Target, a DUF4298 domain-containing protein from Hyphomicrobiales: MRYTDELDALRAARDELRRRIAERLALEAGAPFDGTSLETWLTAADEAVEAWENEGEEAQDARAFRPIGPLQDLLAEHAALVERIADTLDRRLS

Starting nanobody, numbered sequentially along the chain: EVQLLESGGGEVQPGGSLRLSCAASGSTDRFYIASWYRQAPGKQREWVSTISYSGSASYAESVKGRFTISRDNAKNTLYLQMSSLRAEDTAVYYCARFVIFSKRGGEPSDYWGQGTLVTVKP

Computed backbone of the complex, before any changes:
């Protein structure tokens, strides 16, 4: 009874990924991830998500190929959840 | 490649103020998280403060209310305004930044400066 439908579950998963991204950013920075810094890291996660979604493909990729790291995996997973939420909403409007 | 250079350190009496700067060169990165750390002689590096790209900031409890982190994204420069300085603040201060790379990847990158010495006299 934790989730009443698929949309609620998807939003909960997205919110959990946001927190995981924030924790990953703090880990990579060697900084605390606790109540003292939580809001800053959550804000940084939102900024990372926005940068990821707004990233153009052309110029950066042409200059360097680099492996996908754990942070980028989380960002891609978050983007996929956002797409599923949008698709679910579109189906409900029809 | 990003190169970070701290400046603004020096000697100051207790209760005094200093403003540290961290200038970046060789970088076109637009989205990064920036932090200050410090290391006193014989101690481990200690986190001091972090600021997000949009300006959300957090501080170690030991400096809260006395230090202010800020950034000027147009000048690609990070600042630490230090006030009410105490002997315990004596350390080499380092800036660092963590760059968020594009969808096409890139290894996680952290960049560190060489450090600037702050000495608070007894």
């Amino acid at each position: 009874m934790r989730y009443t439908d698929e949309l609620d579950a998807l939003r909960a998963a997205r919110d959990e990924l946001r927190r995981r991204i924030a924790e990953r950013l703090a880990l990579e920075a060697g900084a605390p991830f606790d109540g003292t810094s939580l809001e800053t890291w959550l804000t940084a996660a939102d900024e990372a998500v926005e940068a990821w979604e707004n990233e153009g493909e052309e110029a950066q990729d042409a200059r360097a190929f680099r492996p996908i790291g754990p942070l980028q995996d989380l960002l891609a997973e978050h983007a996929a959840l956002v797409e599923r939420i949008a698709d679910t909403l579109d189906r409900r409007l029809s | 490649e990003v190169q970070l250079l701290e400046s603004g350190g020096g000697e100051v009496q207790p209760g005094g103020s200093l403003r540290l700067s961290c200038a970046a060169s060789g970088s076109t990165d637009r989205f990064y998280i920036a932090s200050w750390y410090r290391q006193a002689p014989g101690k481990q590096r200690e986190w001091v403060s972090t600021i997000s790209y949009s300006g959300s900031a957090s501080y170690a409890e030991s400096v809260k209310g006395r230090f202010t982190i800020s950034r000027d994204n147009a000048k690609n420069t990070l600042y630490l305004q230090m006030s009410s300085l105490r002997a315990e603040d004596t350390a080499v201060y380092y800036c660092a930044r963590f760059v968020i790379f594009s969808k096409r990847g890139g290894e996680p990158s952290d960049y560190w400066g060489q450090g600037t010495l702050v000495t608070v006299k007894p």

All structures and binding outcomes here were predicted by computer, not measured.

## Design 1: S102R+E107L

In the binder's CDR3, Ser102 rested against target Glu55, while Glu107 had no lasting contact. Swapping both left predicted binding about the same, and the starting nanobody remained the parent sequence. Arg102 still touched Glu55, with no evident benefit from the opposite charges, and Leu107 found no partner.

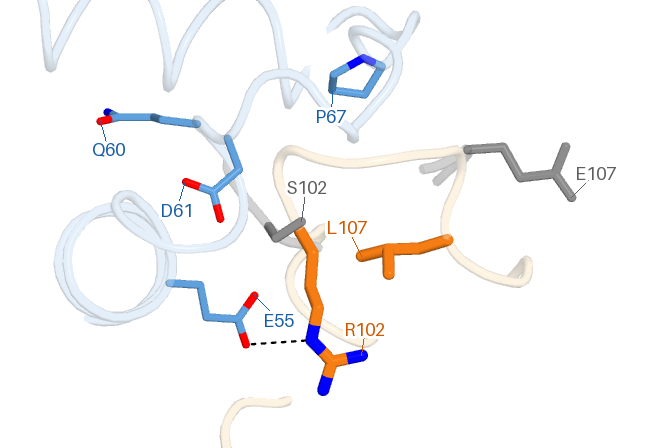
S102R+E107L, with old side chains in gray, new ones in orange, and target Glu55, Gln60, Asp61 and Pro67 in blue. Throughout, dashed lines are the polar contacts of just the one model drawn; a bond that most other predictions lack is treated as absent in the text.

## Design 2: S52M

Ser52 of CDR2 lay against target Ala44 and hydrogen-bonded to Glu47 on the same helix. Methionine made a far poorer predicted binder. No reliable pose emerged, possibly because a long side chain could not fit so close to the helix.

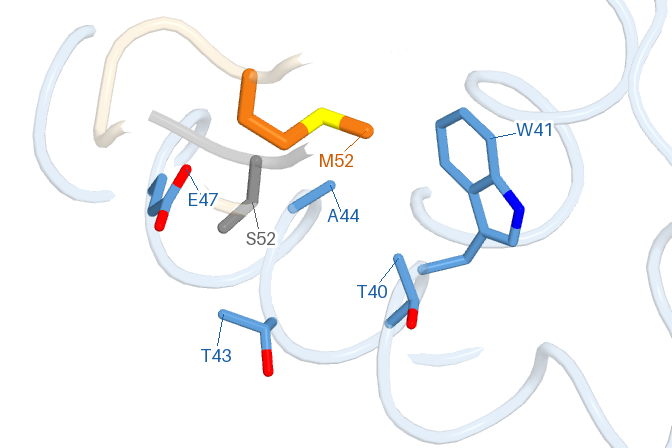
S52M beside target Thr40, Trp41, Thr43, Ala44 and Glu47.

## Design 3: S54Y+F98G

CDR2 Ser54 hydrogen-bonded to target Glu47 through both backbone and side chain, and CDR3 Phe98 touched target Ala29. The double swap was disfavored by the calculation, and the binder could not be placed with confidence. Losing the serine hydroxyl, the phenyl ring or both may have been responsible.

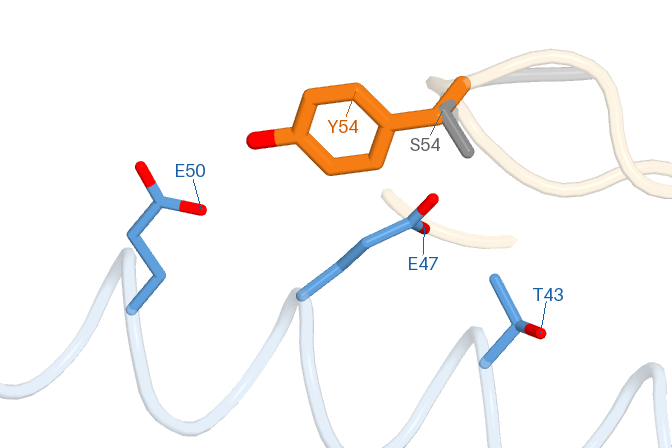
S54Y, overlaid on the earlier pose, near target Thr43, Glu47 and Glu50.

## Design 4: S102H

Histidine replaced CDR3 Ser102, a neighbor of target Glu55. The modelled interaction hardly changed. His102 only grazed target Gln72, while binder Phe101 picked up target Trp52, suggesting that the loop could trade contacts at little cost.

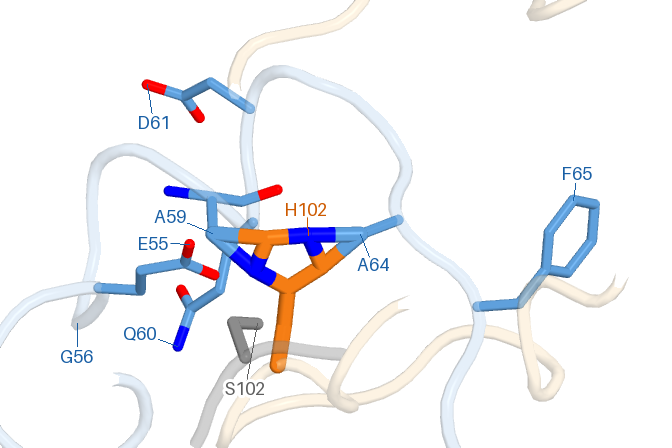
S102H with target residues including Glu55, Ala59 and Gln60.

## Design 5: S52T

This swap added a methyl group to binder Ser52, which contacted target Ala44 and Glu47. The design was expected to be a stronger binder and became the parent sequence. Thr52 gave up the Glu47 hydrogen bond but packed against both Thr43 and Ala44, so a small branched side chain probably fitted the helix where methionine could not.

Elsewhere, framework Lys64 gained a hydrogen bond to target Thr36, and binder Phe101 met target Glu55. Binder Ile33, Phe98 and Lys103 lost their respective contacts with target Leu25, Ala29 and Trp52.

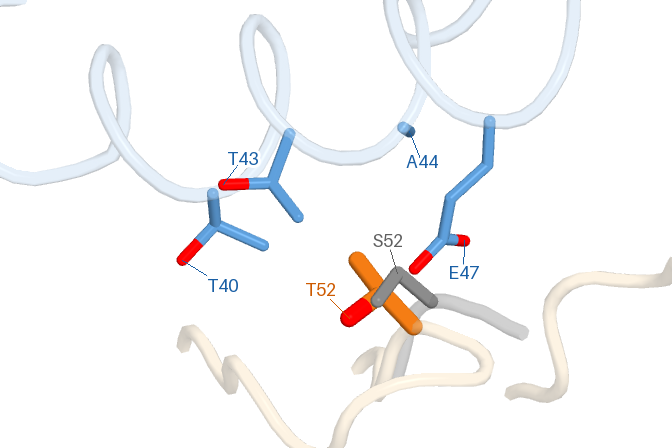
S52T against target Thr40, Thr43, Ala44 and Glu47.

## Design 6: K103R

CDR3 Lys103 now only brushed target Glu55 and Ala59. Arginine was neither favored nor disfavored by the calculation. It made no persistent contact, although binder Ile33 regained target Leu25. Exchanging two positive side chains at a loosely engaged position apparently mattered little.

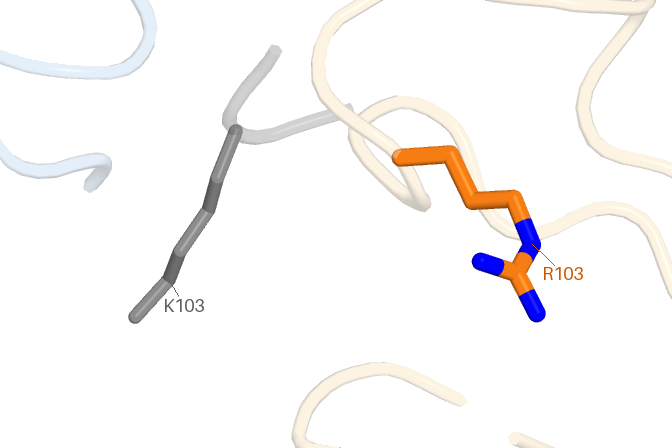
K103R, with the old binder overlaid on the new pose and no target residue near enough to draw.

## Design 7: F31P

Phe31 in CDR1 leaned on target Ala51. With proline, the modelled interaction got stronger, and the swap was carried forward. Pro31 kept the Ala51 contact, while binder Lys103 now packed against target Trp52 and hydrogen-bonded to its backbone. Binder Ile100 lost target Leu25. A compact ring seemed sufficient against alanine, and proline may also have stiffened CDR1 in a useful shape.

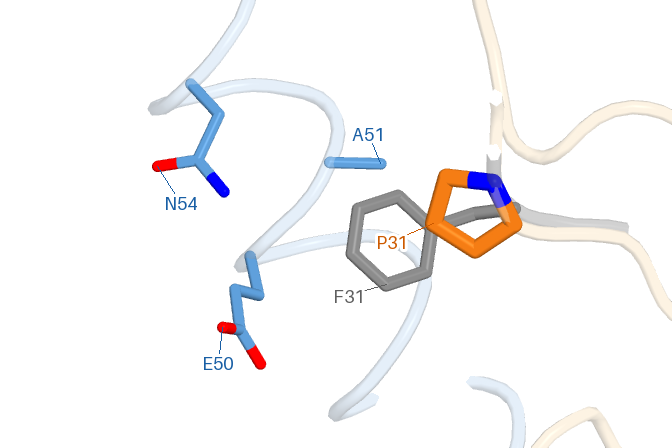
F31P near target Glu50, Ala51 and Asn54.

## Design 8: I100L

CDR3 Ile100 spanned target Glu47, Ala48 and Ala51. Its isomer leucine gave a comparable predicted binder. Leu100 retained only Ala48, which suggested that the other two contacts contributed little.

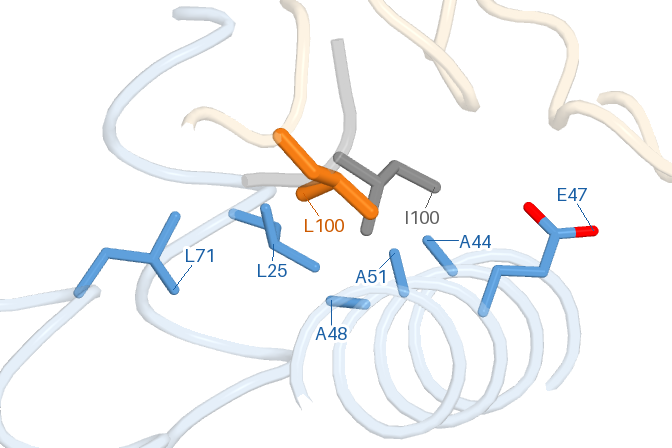
I100L among target residues including Glu47, Ala48 and Ala51.

## Design 9: R104N

Arg104 of CDR3 sat against target Ala59. Asparagine left the prediction essentially unchanged. It made only glancing contact with target Glu55, Ala59 and Arg63, so arginine's length and charge appeared dispensable.

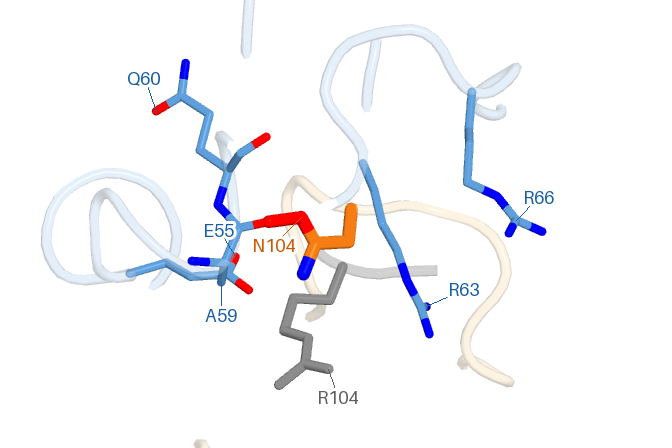
R104N near target Glu55, Ala59, Gln60, Arg63 and Arg66.

## Design 10: Y53R+I100T

CDR2 Tyr53 hydrogen-bonded through its backbone to target Glu47, and CDR3 Ile100 touched target Glu47, Ala48 and Ala51. The calculation favored the pair, and both swaps entered the parent sequence. Arg53 preserved the backbone bond, and Thr100 kept only Ala48. Arginine may have complemented the negative charge of Glu47, but no new contact explained the gain, and neither swap was tested alone.

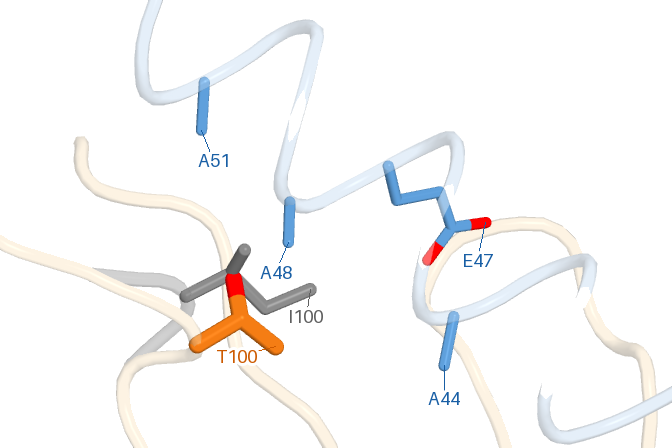
I100T beside target Ala44, Glu47, Ala48 and Ala51.

## Design 11: K103P

Binder Lys103 packed against target Trp52, Glu55 and Ala59 and formed hydrogen bonds with the first two. The proline design was expected to bind about equally well. Yet Pro103 held none of these contacts, and the bond from binder Lys64 to target Thr36 also disappeared. The contacts did not explain this tolerance.

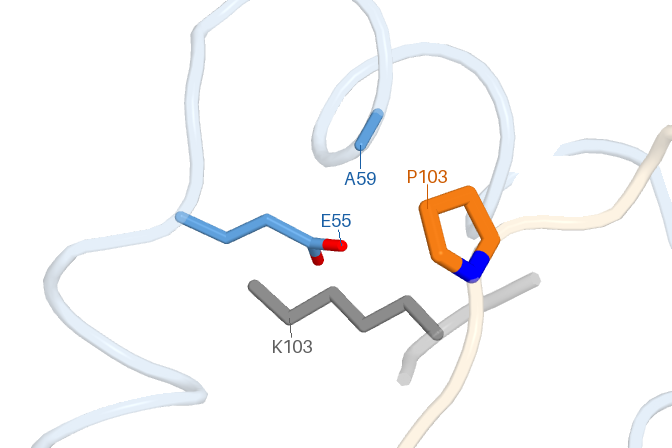
K103P near target Glu55 and Ala59, with the old binder overlaid on the new pose.

## Design 12: S102G

CDR3 Ser102 only skimmed target Glu55. Removing its side chain had little effect on predicted binding. Gly102 grazed target Gln72, binder Ile33 recovered target Leu25, and binder Lys103 lost its bond to the target's Trp52 backbone. As with arginine and histidine, side-chain identity seemed unimportant here.

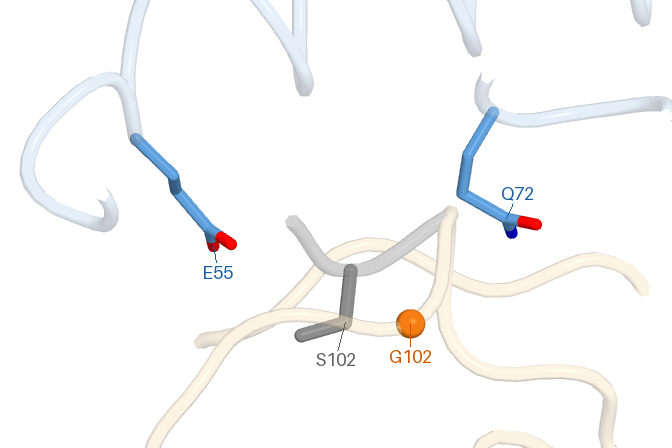
S102G with target Glu55 and Gln72.

## Design 13: A57G+R104S

The backbone of CDR2 Ala57 hydrogen-bonded to target Thr40, while CDR3 Arg104 lightly touched target Ala59, Ala62 and Arg66. Together, the swaps weakened the modelled interaction. Gly57 kept its bond and Ser104 gained a backbone bond to target Arg66, but binder Thr100 lost target Ala48. Because position 104 had tolerated asparagine, loosening of CDR2 by glycine was a plausible cause, though not an isolated one.

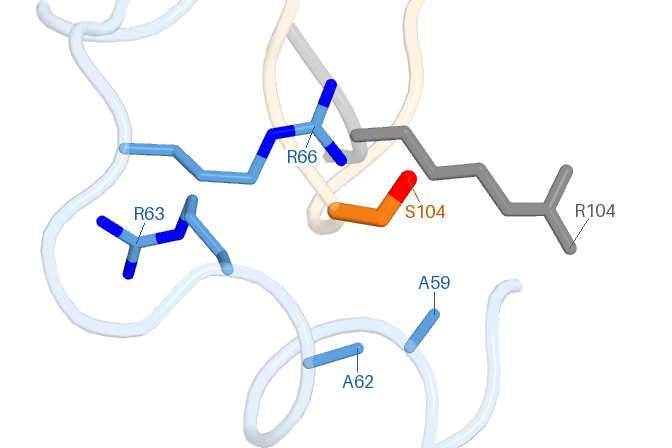
R104S near target Ala59, Ala62, Arg63 and Arg66.

## Design 14: T52N+S58T

In CDR2, Thr52 lay against target Thr43 and Ala44, and Ser58 against target Ser37 and Thr40. This design was expected to be a much weaker binder. Both positions nevertheless gained contacts: Asn52 reached target Glu47 and bonded to the Thr40 backbone, and Thr58 reached target Trp41. Binder Ser56, however, lost target Thr43. Either larger side chain might have disturbed the loop's close fit.

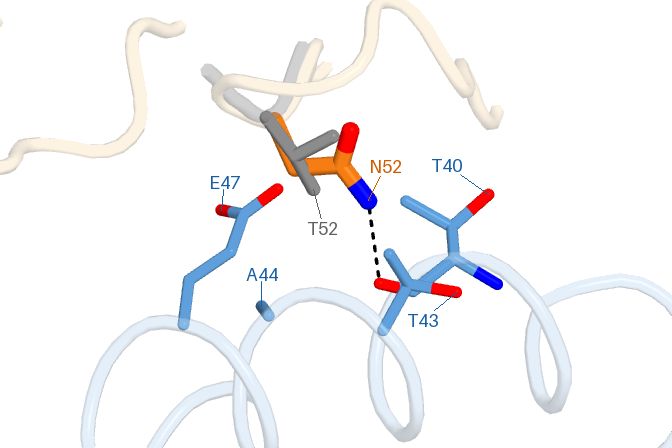
T52N beside target Thr40, Thr43, Ala44 and Glu47.

## Design 15: T50F

CDR2 Thr50 packed against target Trp41. Phenylalanine was strongly disfavored by the calculation and yielded no dependable pose. There was probably too little room beside the tryptophan for another ring.

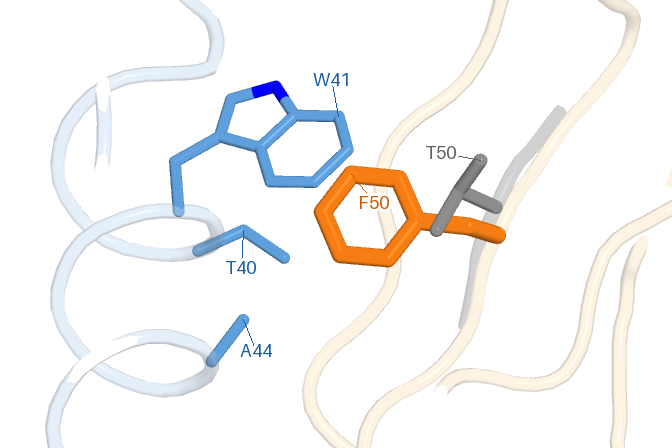
T50F near target Thr40, Trp41 and Ala44.

## Design 16: S58A

This swap removed the hydroxyl of binder Ser58, which touched target Ser37 and Thr40. The result was a better predicted binder and the new parent sequence. Ala58 kept both contacts. It may have avoided the cost of burying a polar group that made no hydrogen bond to the target, consistent with the poor result for the design containing Thr58.

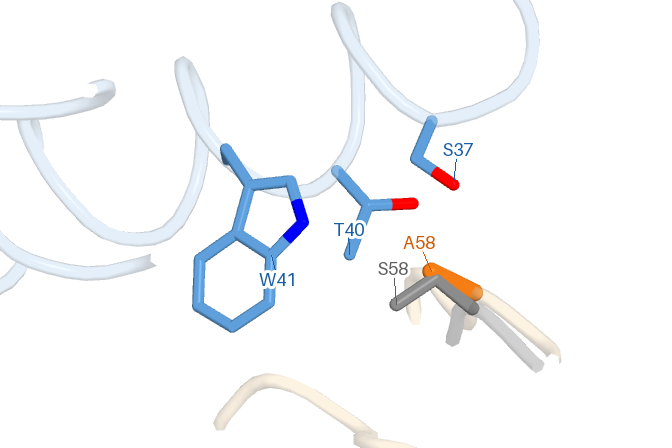
S58A against target Ser37, Thr40 and Trp41.

## Design 17: G105P

CDR3 Gly105 made marginal contact with target Arg66. With proline, the modelled interaction stayed about as strong. Pro105 had no stable partner, and binder Ser102 and Lys103 lost hydrogen bonds to target Glu55, again suggesting that this stretch contributed little.

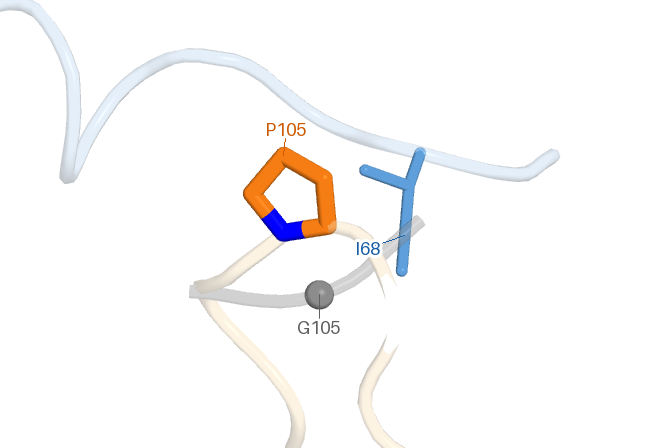
G105P near target Ile68, with the old binder overlaid on the new pose.

## Design 18: T50N

Asparagine replaced binder Thr50, the packing partner of target Trp41. The modelled interaction became far weaker. Asn50 still touched Trp41, so contact alone was not enough. A polar amide probably matched the tryptophan less well than threonine's compact, methyl-bearing branch.

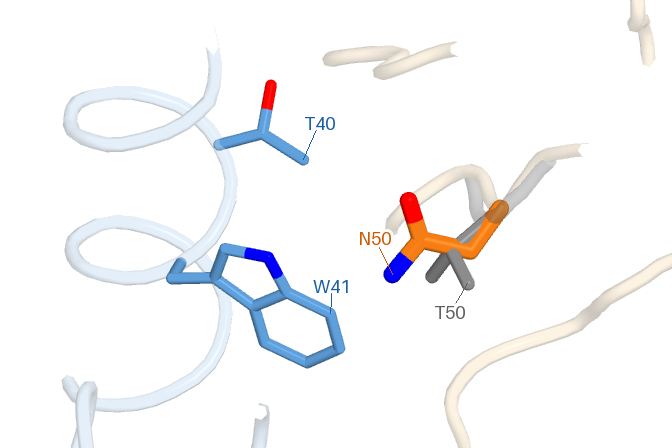
T50N beside target Thr40 and Trp41.

## What the predictions favored

Design 16 was the best overall, carrying F31P+S52T+Y53R+S58A+I100T. It was a far better predicted binder than the starting nanobody, although its interface was modelled with only moderate confidence.

Final sequence: EVQLLESGGGEVQPGGSLRLSCAASGSTDRPYIASWYRQAPGKQREWVSTITRSGSAAYAESVKGRFTISRDNAKNTLYLQMSSLRAEDTAVYYCARFVTFSKRGGEPSDYWGQGTLVTVKP

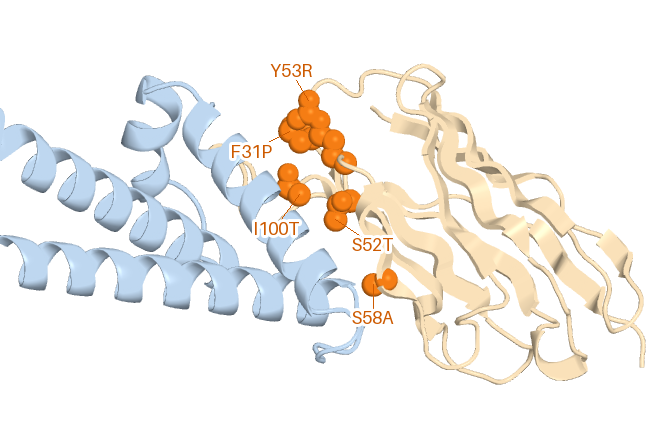
The final complex, with the target in pale blue, the binder in pale orange and side chains that differ from the start as orange spheres.

The predictions favored a closely fitting CDR2 against the target's surface from Ser37 to Glu47. On the binder, this meant small side chains: threonine at 50 against target Trp41, threonine at 52 against target Thr43 and Ala44, and alanine at 58 against target Ser37 and Thr40. Binder Arg53 and Ser54 hydrogen-bonded to target Glu47, and binder Ser56 and Ala57 to target Thr40. Proline was preferred to phenylalanine at binder position 31, while Arg53 and Thr100 were supported only as a pair. Framework Tyr37 and Trp47 contacted target Ala29, Ala31 and Pro32 but were never varied.

The calculation disfavored a bulky ring or an amide at binder position 50 and a long side chain at 52, as well as the pairs S54Y+F98G, A57G+R104S and T52N+S58T. Swaps confined to CDR3 positions 102 to 107 made little difference even when contacts changed. A snug CDR2 fit therefore appeared to matter more for predicted binding than extra contacts.